Reading a nanobody interface on a DinB superfamily protein

The target is a DinB superfamily protein from Flavobacteriaceae, and the sequence here may be just one domain of it. The site lies on helices, where hydrophobic side chains sit among polar and charged ones, many of them acidic.

Target sequence: MNILEVIKEQITSVKEKTDTFIKNIDIEKWNVSPEILETNMNWQIGHLILANYLHGIASISGVNEQVRERINMQDFKKFYGPGSLPTMHLDEKPNNEGLLDLYEFIFDLIFIEINKINMEELNSETSIPNPIAKTKYEALMTLIKHQSWHNGQIAILDRVIRNQ

The binder is a 123-residue nanobody that meets this surface with its CDR2 and CDR3 loops.

Starting sequence: EVQLVESGGRLVRTGGSLRLSCAASGFTVSRGATGWFRQAPGKEREVVAAIIGKHGVTTHASFVKGRFTISRDNAKNTVYLQMNSLKPEDTAVYYCAASRRVNTYTLSAMDYWGQGTQVTVSS

Predicted complex (target, then binder):
Amino acid sequence: MNILEVIKEQITSVKEKTDTFIKNIDIEKWNVSPEILETNMNWQIGHLILANYLHGIASISGVNEQVRERINMQDFKKFYGPGSLPTMHLDEKPNNEGLLDLYEFIFDLIFIEINKINMEELNSETSIPNPIAKTKYEALMTLIKHQSWHNGQIAILDRVIRNQ
Amino acid sequence: EVQLVESGGRLVRTGGSLRLSCAASGFTVSRGATGWFRQAPGKEREVVAAIIGKHGVTTHASFVKGRFTISRDNAKNTVYLQMNSLKPEDTAVYYCAASRRVNTYTLSAMDYWGQGTQVTVSS
């Protein structure tokens, strides 16, 4: 098993964990924002869309036209970027089913892009500036770590929602 | 039982157009990965284009440079390859292939293969 296969398996694994929470948390409750957590499921999924695009697509092969056709990245940065407030912009945000659809679309594209790169390209610089990663390898490692980090936050969110 | 049946391969002149079809049975094209591959005489089989998942995200090999377009009709469970501006170098047997996994479309990852359809481009 080579490192590219390991990376694909790890990305699949962290996505499958998120998929479990998506199945278990009622989509109608994605805007529930428990007082002590300052997050909700809508924000978590929107934030993952942003990060997964940056690390798994744009850093690998540059600005993606299929993404530009479906996602206004300036709006998403406003809605879901670091420091954004989960309870703001509710009338402007995608509905939760539309947001889930975009999340899955981004992962499908990640698998397209990662299957294009070879071992030599993995060590090359990211295709656009990335504030966290210098190489495509580092960007993909960041994607995996970041997704798993948010799976932990979503697990706590799930517990709190169920006990309210 | 999964079957992939290609059709549409024929002789065309340089600069011509051709549309290949791949009818699938026993496999839902919107739930996996489906691709077109080609093999010229004496060459290894190579990916031409792929379409993946329920959203139908696509990729095309760089050597087709926007001349070929993969598409899908989910209602007919059929995948197409529109080939425009054909060159003699495009002469090959074209194969439809599929995998139940959406995370790959490489030659080694394909679980099911059609019989192939011959495309010949004359000068």
């Amino acid at each position: 098993m080579n490192i590219l296969e390991v990376i694909k398996e790890q990305i699949t694994s962290v996505k499958e964990k998120t998929d479990t929470f998506i199945k278990n948390i009622d989509i109608e409750k994605w805007n529930v924002s428990p007082e002590i957590l300052e997050t909700n499921m809508n924000w978590q999924i929107g934030h993952l869309i942003l990060a997964n695009y940056l690390h798994g697509i744009a850093s690998i092969s540059g600005v993606n036209e299929q993404v530009r056709e479906r996602i206004n990245m300036q709006d998403f940065k406003k809605f879901y970027g670091p420091g954004s407030l989960p309870t703001m912009h509710l009338d402007e945000k995608p509905n939760n089913e539309g947001l889930l659809d975009l999340y899955e679309f981004i992962f499908d594209l990640i698998f397209i892009e990662i299957n294009k790169i070879n071992m030599e390209e993995l060590n090359s610089e990211t295709s656009i500036p990335n504030p966290i990663a210098k190489t495509k390898y580092e960007a993909l490692m960041t994607l995996i770590k970041h997704q798993s980090w948010h799976n932990g936050q979503i697990a706590i969110l799930d517990r709190v929602i169920r006990n309210q | 039982e999964v079957q992939l049946v290609e059709s549409g391969g024929r002789l065309v002149r340089t600069g011509g157009s051709l549309r290949l079809s791949c009818a699938a049975s026993g496999f839902t094209v919107s739930r996996g990965a489906t691709g077109w591959f080609r093999q010229a005489p004496g060459k290894e089989r190579e990916v031409v284009a792929a379409i993946i998942g329920k959203h139908g995200v696509t990729t095309h090999a760089s050597f087709v440079k926007g001349r070929f377009t993969i598409s899908r009709d989910n209602a007919k469970n059929t995948v197409y390859l529109q080939m425009n501006s054909l060159k003699p170098e495009d002469t090959a047997v074209y194969y439809c292939a599929a995998s139940r996994r959406v995370n790959t479309y490489t030659l080694s990852a394909m679980d099911y293969w059609g019989q192939g359809t011959q495309v010949t481009v004359s000068s």

Residues are numbered sequentially along each chain, not by an antibody scheme. Each design adds one mutation to the parent, meaning the best design so far. All structures and outcomes here reflect a computer model's picture of the interface, not laboratory measurements.

The first design makes V57L in CDR2, where valine rests against the target's F105, D108, L109 and I112. Is this bad news for binding?

Prediction: No, expected binding rises, and this design becomes the parent. Leucine touches the same residues, so its extra reach probably just fills this largely hydrophobic patch more snugly.

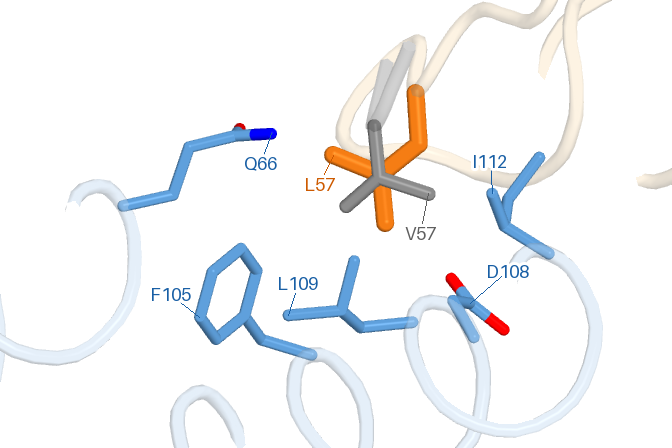
V57L, with the old side chain in gray, the new one in orange, and target residues Q66, F105, D108, L109 and I112 in blue. Throughout, dashed lines are the polar contacts of just the one model drawn; only those that persist from model to model count as bonds in the text.

K54S replaces a CDR2 lysine that forms salt bridges with the target's D101 and E104. Would we anticipate weaker binding than the parent's?

Prediction: Yes, much weaker binding is expected. The model cannot place the nanobody with confidence. Serine is short and uncharged, so the likely cost is the lost attraction to those acids.

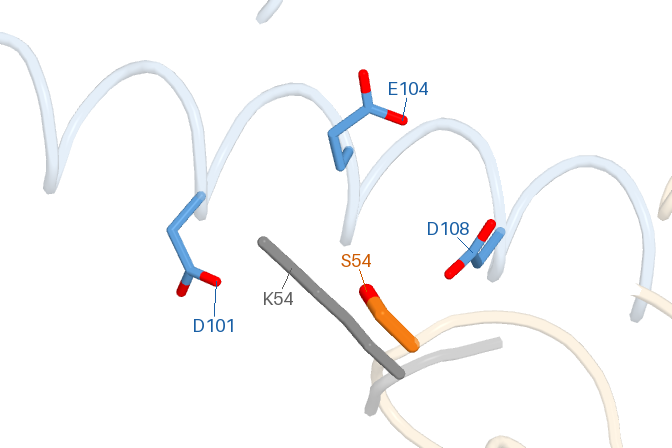
K54S beside target residues D101, E104 and D108.

I52F puts an aromatic ring in CDR2, where isoleucine leans on the target's D108 and I112. Would this design bind less well than the parent?

Prediction: Yes, it is predicted to bind far less well. No reliable binding arrangement emerges, perhaps because the rigid ring cannot fit the space that isoleucine occupies.

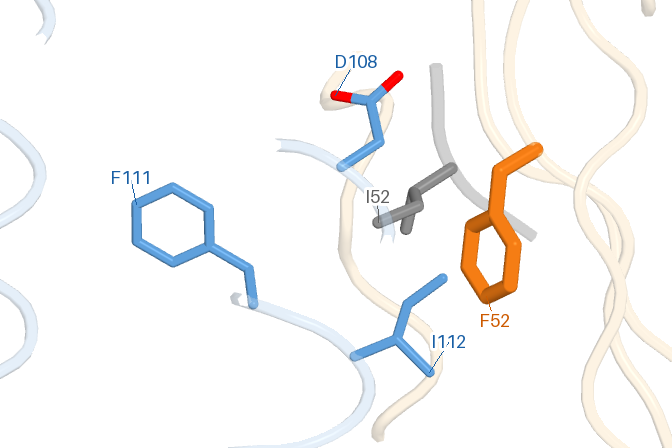
I52F with target residues D108, F111 and I112.

Over in CDR3, Y105R replaces a tyrosine that lies against the target's I112 and N115 and hydrogen bonds to the backbone of I112. How does this alter the interaction?

Prediction: The modelled interaction is diminished. Arginine finds no lasting contact. The binder's T104 picks up target K8 and I11, but its N103 loses target T12 and F111, and its H55 slips off target E104. The ring's packing seems to help seat the whole interface.

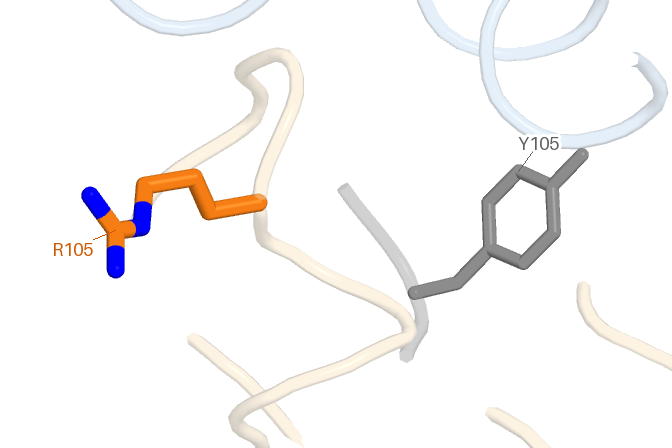
Y105R, with the old binder laid onto the new pose and no target residue close enough to draw.

N103W changes a well-connected CDR3 asparagine, which hydrogen bonds to target T12, touches target F111 and bonds through its backbone to target N115. What is the net effect on binding?

Prediction: A large net loss in computed binding. The nanobody's position becomes uncertain. Tryptophan probably cannot reproduce the hydrogen bonding of a compact amide, and its bulk may add to the trouble.

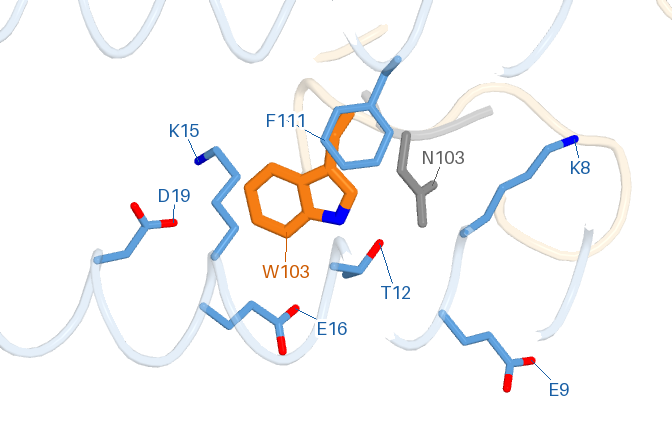
N103W among target residues including K8, E9, T12 and F111.

K54H tries histidine in place of the CDR2 lysine that pairs with the target's D101 and E104. Would it strengthen the grip?

Prediction: No, the predicted grip weakens. Histidine only grazes target E104 and D108. Like serine, it is shorter than lysine, and it is mostly neutral, which suggests that this position needs reach and a positive charge.

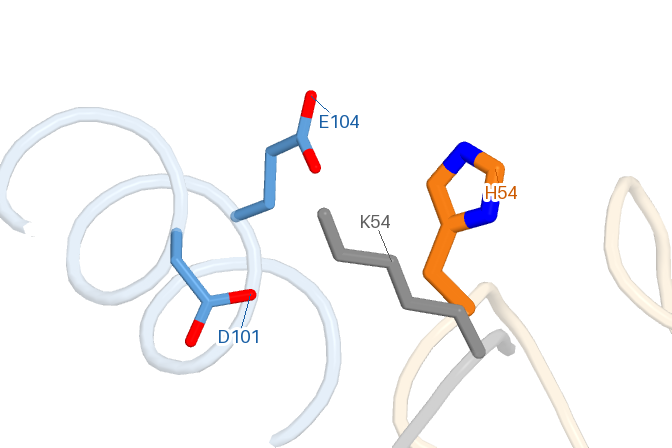
K54H near target residues D101 and E104.

T58W enlarges a CDR2 threonine that only brushes the target's I112. Does that spell trouble for binding?

Prediction: Yes, predicted binding suffers, and the model settles on no convincing placement. Threonine's minimal contact does not explain the loss, though a large ring might disturb the loop.

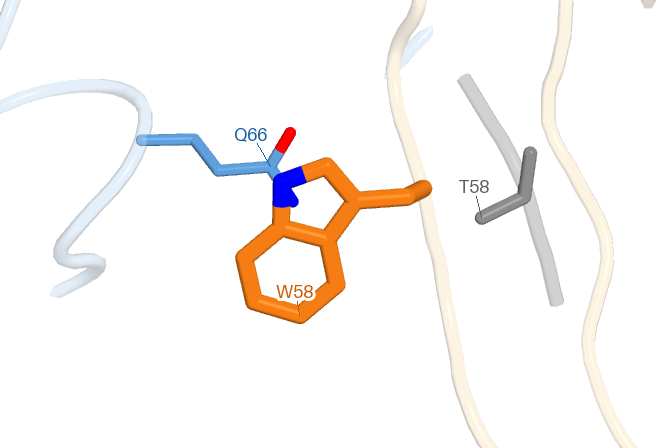
T58W alongside target residue Q66.

T104K puts a long, positive side chain in CDR3, where threonine hydrogen bonds to the target's N115. Should we expect it to bind less well than the parent?

Prediction: Yes, weaker binding is expected. The complex no longer has a dependable geometry. Lysine may be too long for a spot suited to close hydrogen bonding.

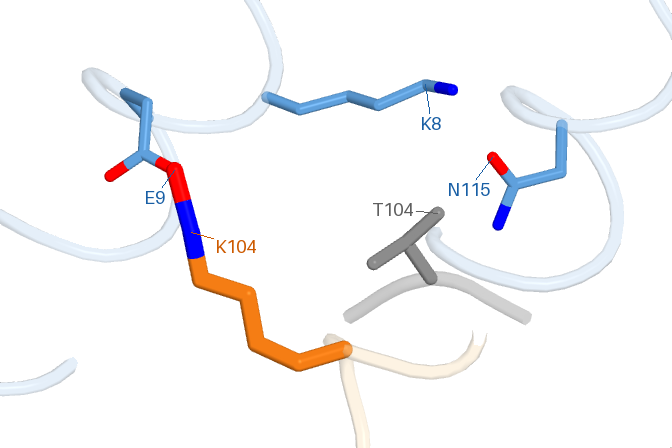
T104K with target residues K8, E9 and N115.

R101Y replaces the CDR3 arginine that forms a salt bridge with the target's E9. Would this design hold the target less well than the parent does?

Prediction: Yes, far less well in the model, which finds no trustworthy way to dock it. Tyrosine has no positive charge to offer the glutamate, so the salt bridge looks like an important anchor.

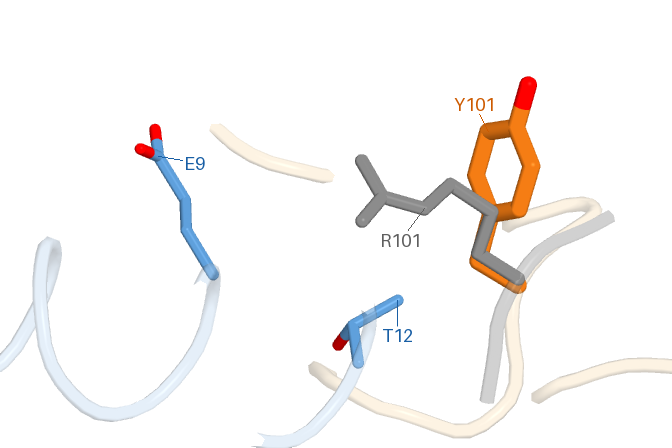
R101Y beside target residues E9 and T12.

T104S trims a methyl group from the CDR3 threonine that bonds to target N115, while keeping its hydroxyl. What does that do to the interaction?

Prediction: The computed interaction is greatly enhanced, and T104S joins V57L in the parent. Serine keeps the hydrogen bond to target N115 and adds one to target K8. Without the methyl, the hydroxyl may be freer to line up with polar partners.

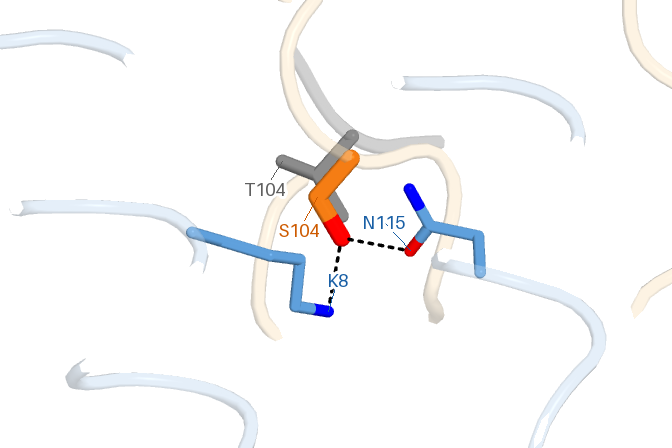
T104S with target residues K8 and N115.

N103I swaps in a hydrophobic side chain of similar size for the CDR3 asparagine that contacts the target's T12, F111 and N115. Where does binding end up?

Prediction: At a large predicted loss. Isoleucine nestles against target K8, T12 and F111 and keeps the backbone bond to N115. However, the hydrogen bond to T12 disappears, as does the one from binder S104 to target K8. Extra packing apparently cannot pay for those polar contacts.

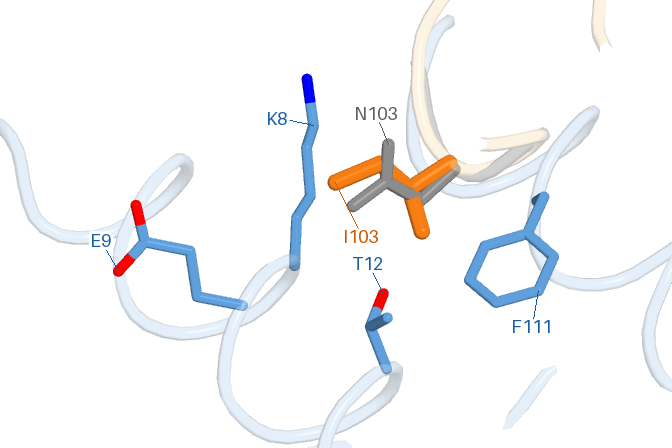
N103I among target residues K8, E9, T12 and F111.

Y105F removes the hydroxyl from the CDR3 tyrosine that covers target I112 and N115 and bonds to the I112 backbone. Would this tighten the nanobody's hold?

Prediction: Yes, modelled binding strengthens, and the mutation is carried forward. The ring keeps its packing without that hydrogen bond. Binder S104 trades target N115 for a bond to E5, and binder K54 stops resting on target E104. Set beside the arginine result, this suggests that the ring is the valuable part of tyrosine.

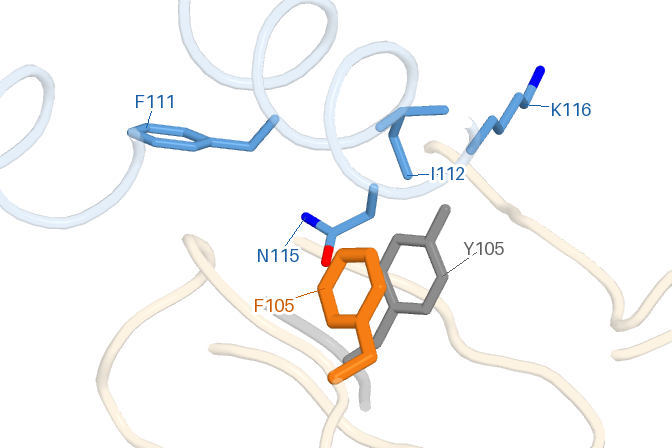
The binder's Y105F with target residues F111, I112, N115 and K116.

V102K introduces a charge in CDR3, where valine sits against the target's F111. Is that bad for binding?

Prediction: No, computed binding improves, and this design is the new parent. Lysine lies along target D108 and forms a salt bridge with it. That pairing plausibly outweighs the bridge lost between binder K54 and target E104.

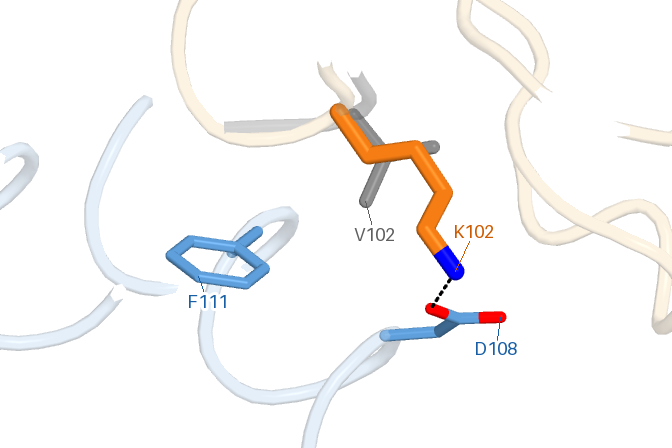
V102K beside target residues D108 and F111.

H55V replaces a CDR2 histidine that hydrogen bonds to the target's D101 and touches the target's F105. Would we anticipate a weaker binder than the parent?

Prediction: Yes, weaker binding is predicted. Valine still meets target F105, but its side chain cannot hydrogen bond to the aspartate, which probably accounts for the drop.

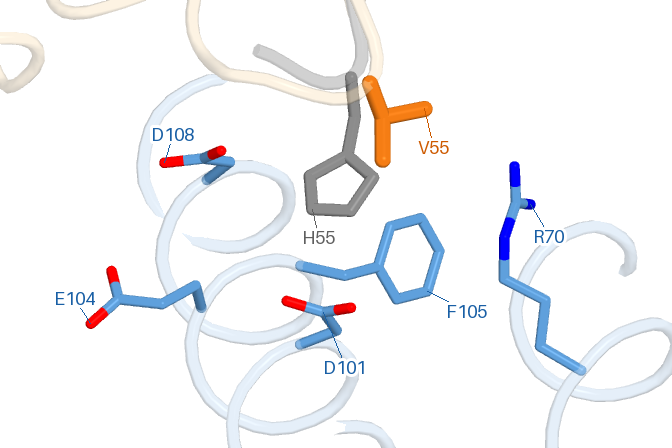
H55V with target residues R70, D101, E104, F105 and D108.

L57F enlarges the CDR2 leucine that occupies the patch formed by target F105, D108, L109 and I112. Would it bind less well than the parent?

Prediction: Yes, less well according to the model. Phenylalanine keeps those neighbors and also reaches target Q66, while binder N103 trades a hydrogen bond with target E9 for one to the K8 backbone. The contacts give no clear explanation, but leucine may be the best fit between valine and a bulky ring.

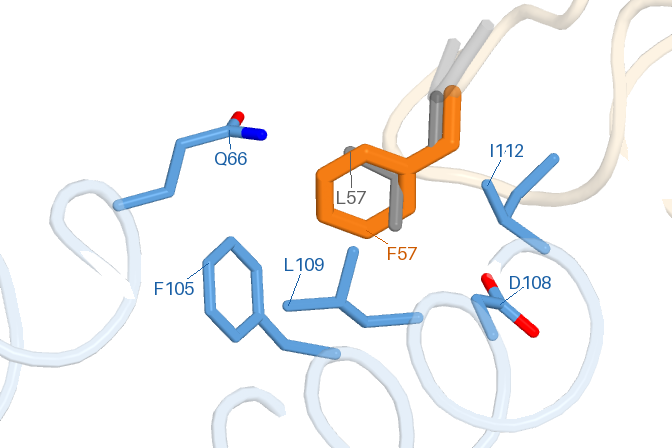
L57F among target residues Q66, F105, D108, L109 and I112.

S104F puts a large hydrophobic ring in CDR3, where serine now hydrogen bonds to target E5. How does the interaction change?

Prediction: The modelled interaction is sharply diminished. The ring contacts target K8, I11, F111, I114 and N115, but the bond to E5 is gone. Binder K102 also switches from target D108 to E104, and binder N103 loses target E9. Making room for the ring seems to pull its neighbors off their partners.

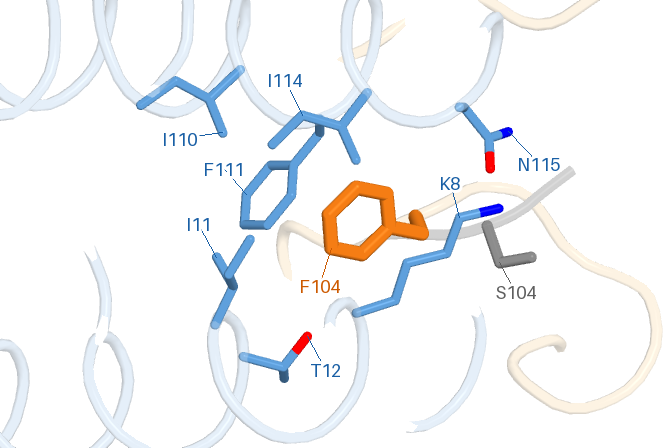
S104F with target residues including K8, I11, F111, I114 and N115.

N103P puts proline in place of the CDR3 asparagine, which in this parent touches target K8 and F111 and hydrogen bonds to E9, T12 and, through its backbone, N115. What is the net effect?

Prediction: A large net loss in expected binding. Proline retains only the contact with target F111, and binder R101 and K102 lose their salt bridges, although binder K54 gains packing against target D101. Proline has no hydrogen bond donor and restricts the backbone, so it probably distorts the loop as well.

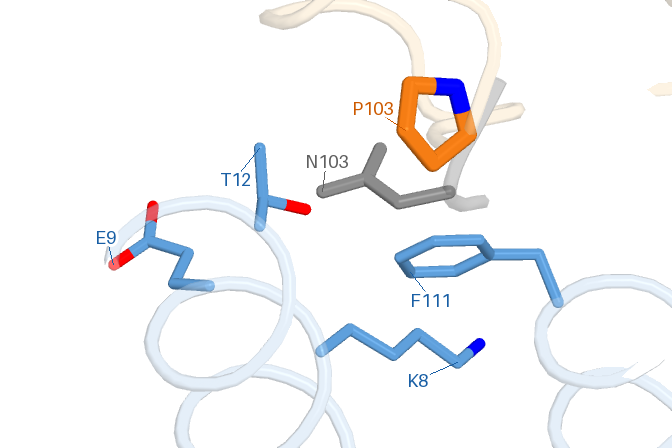
N103P beside target residues K8, E9, T12 and F111.

The best design overall carries V57L, V102K, T104S and Y105F. Its predicted binding is far better than the starting design's, and its interface is modelled with confidence.

Final sequence: EVQLVESGGRLVRTGGSLRLSCAASGFTVSRGATGWFRQAPGKEREVVAAIIGKHGLTTHASFVKGRFTISRDNAKNTVYLQMNSLKPEDTAVYYCAASRRKNSFTLSAMDYWGQGTQVTVSS

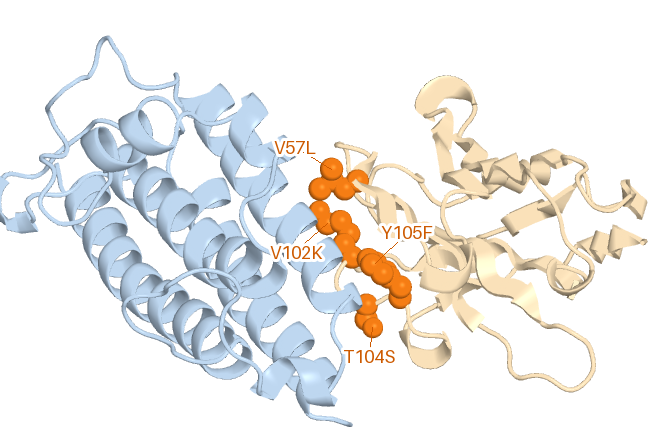
The final complex, with the target in pale blue, the binder in pale orange and the side chains that differ from the start as orange spheres.

So what does this target want from a binder? The predictions favor well-fitted hydrophobic packing around the target's I112, supplied by the binder's I52, L57 and F105, with T59 alongside. Aliphatic side chains do better than phenylalanine at binder positions 52 and 57, while position 105 prefers a plain aromatic ring.

Around that center, they favor long, positive side chains facing the target's acids: binder K54 with target D101, binder R101 with target E9, and binder K102 with target D108. They also favor hydrogen bonding from histidine at binder position 55, a small serine at 104 and especially asparagine at 103, where every replacement tried fares far worse.

The predictions argue against removing those charges, adding bulk at binder positions 58 or 104, or putting proline at 103. They also warn against trading hydrogen bonds for hydrophobic surface, since a side chain can touch more of this target and still be predicted to bind it less well.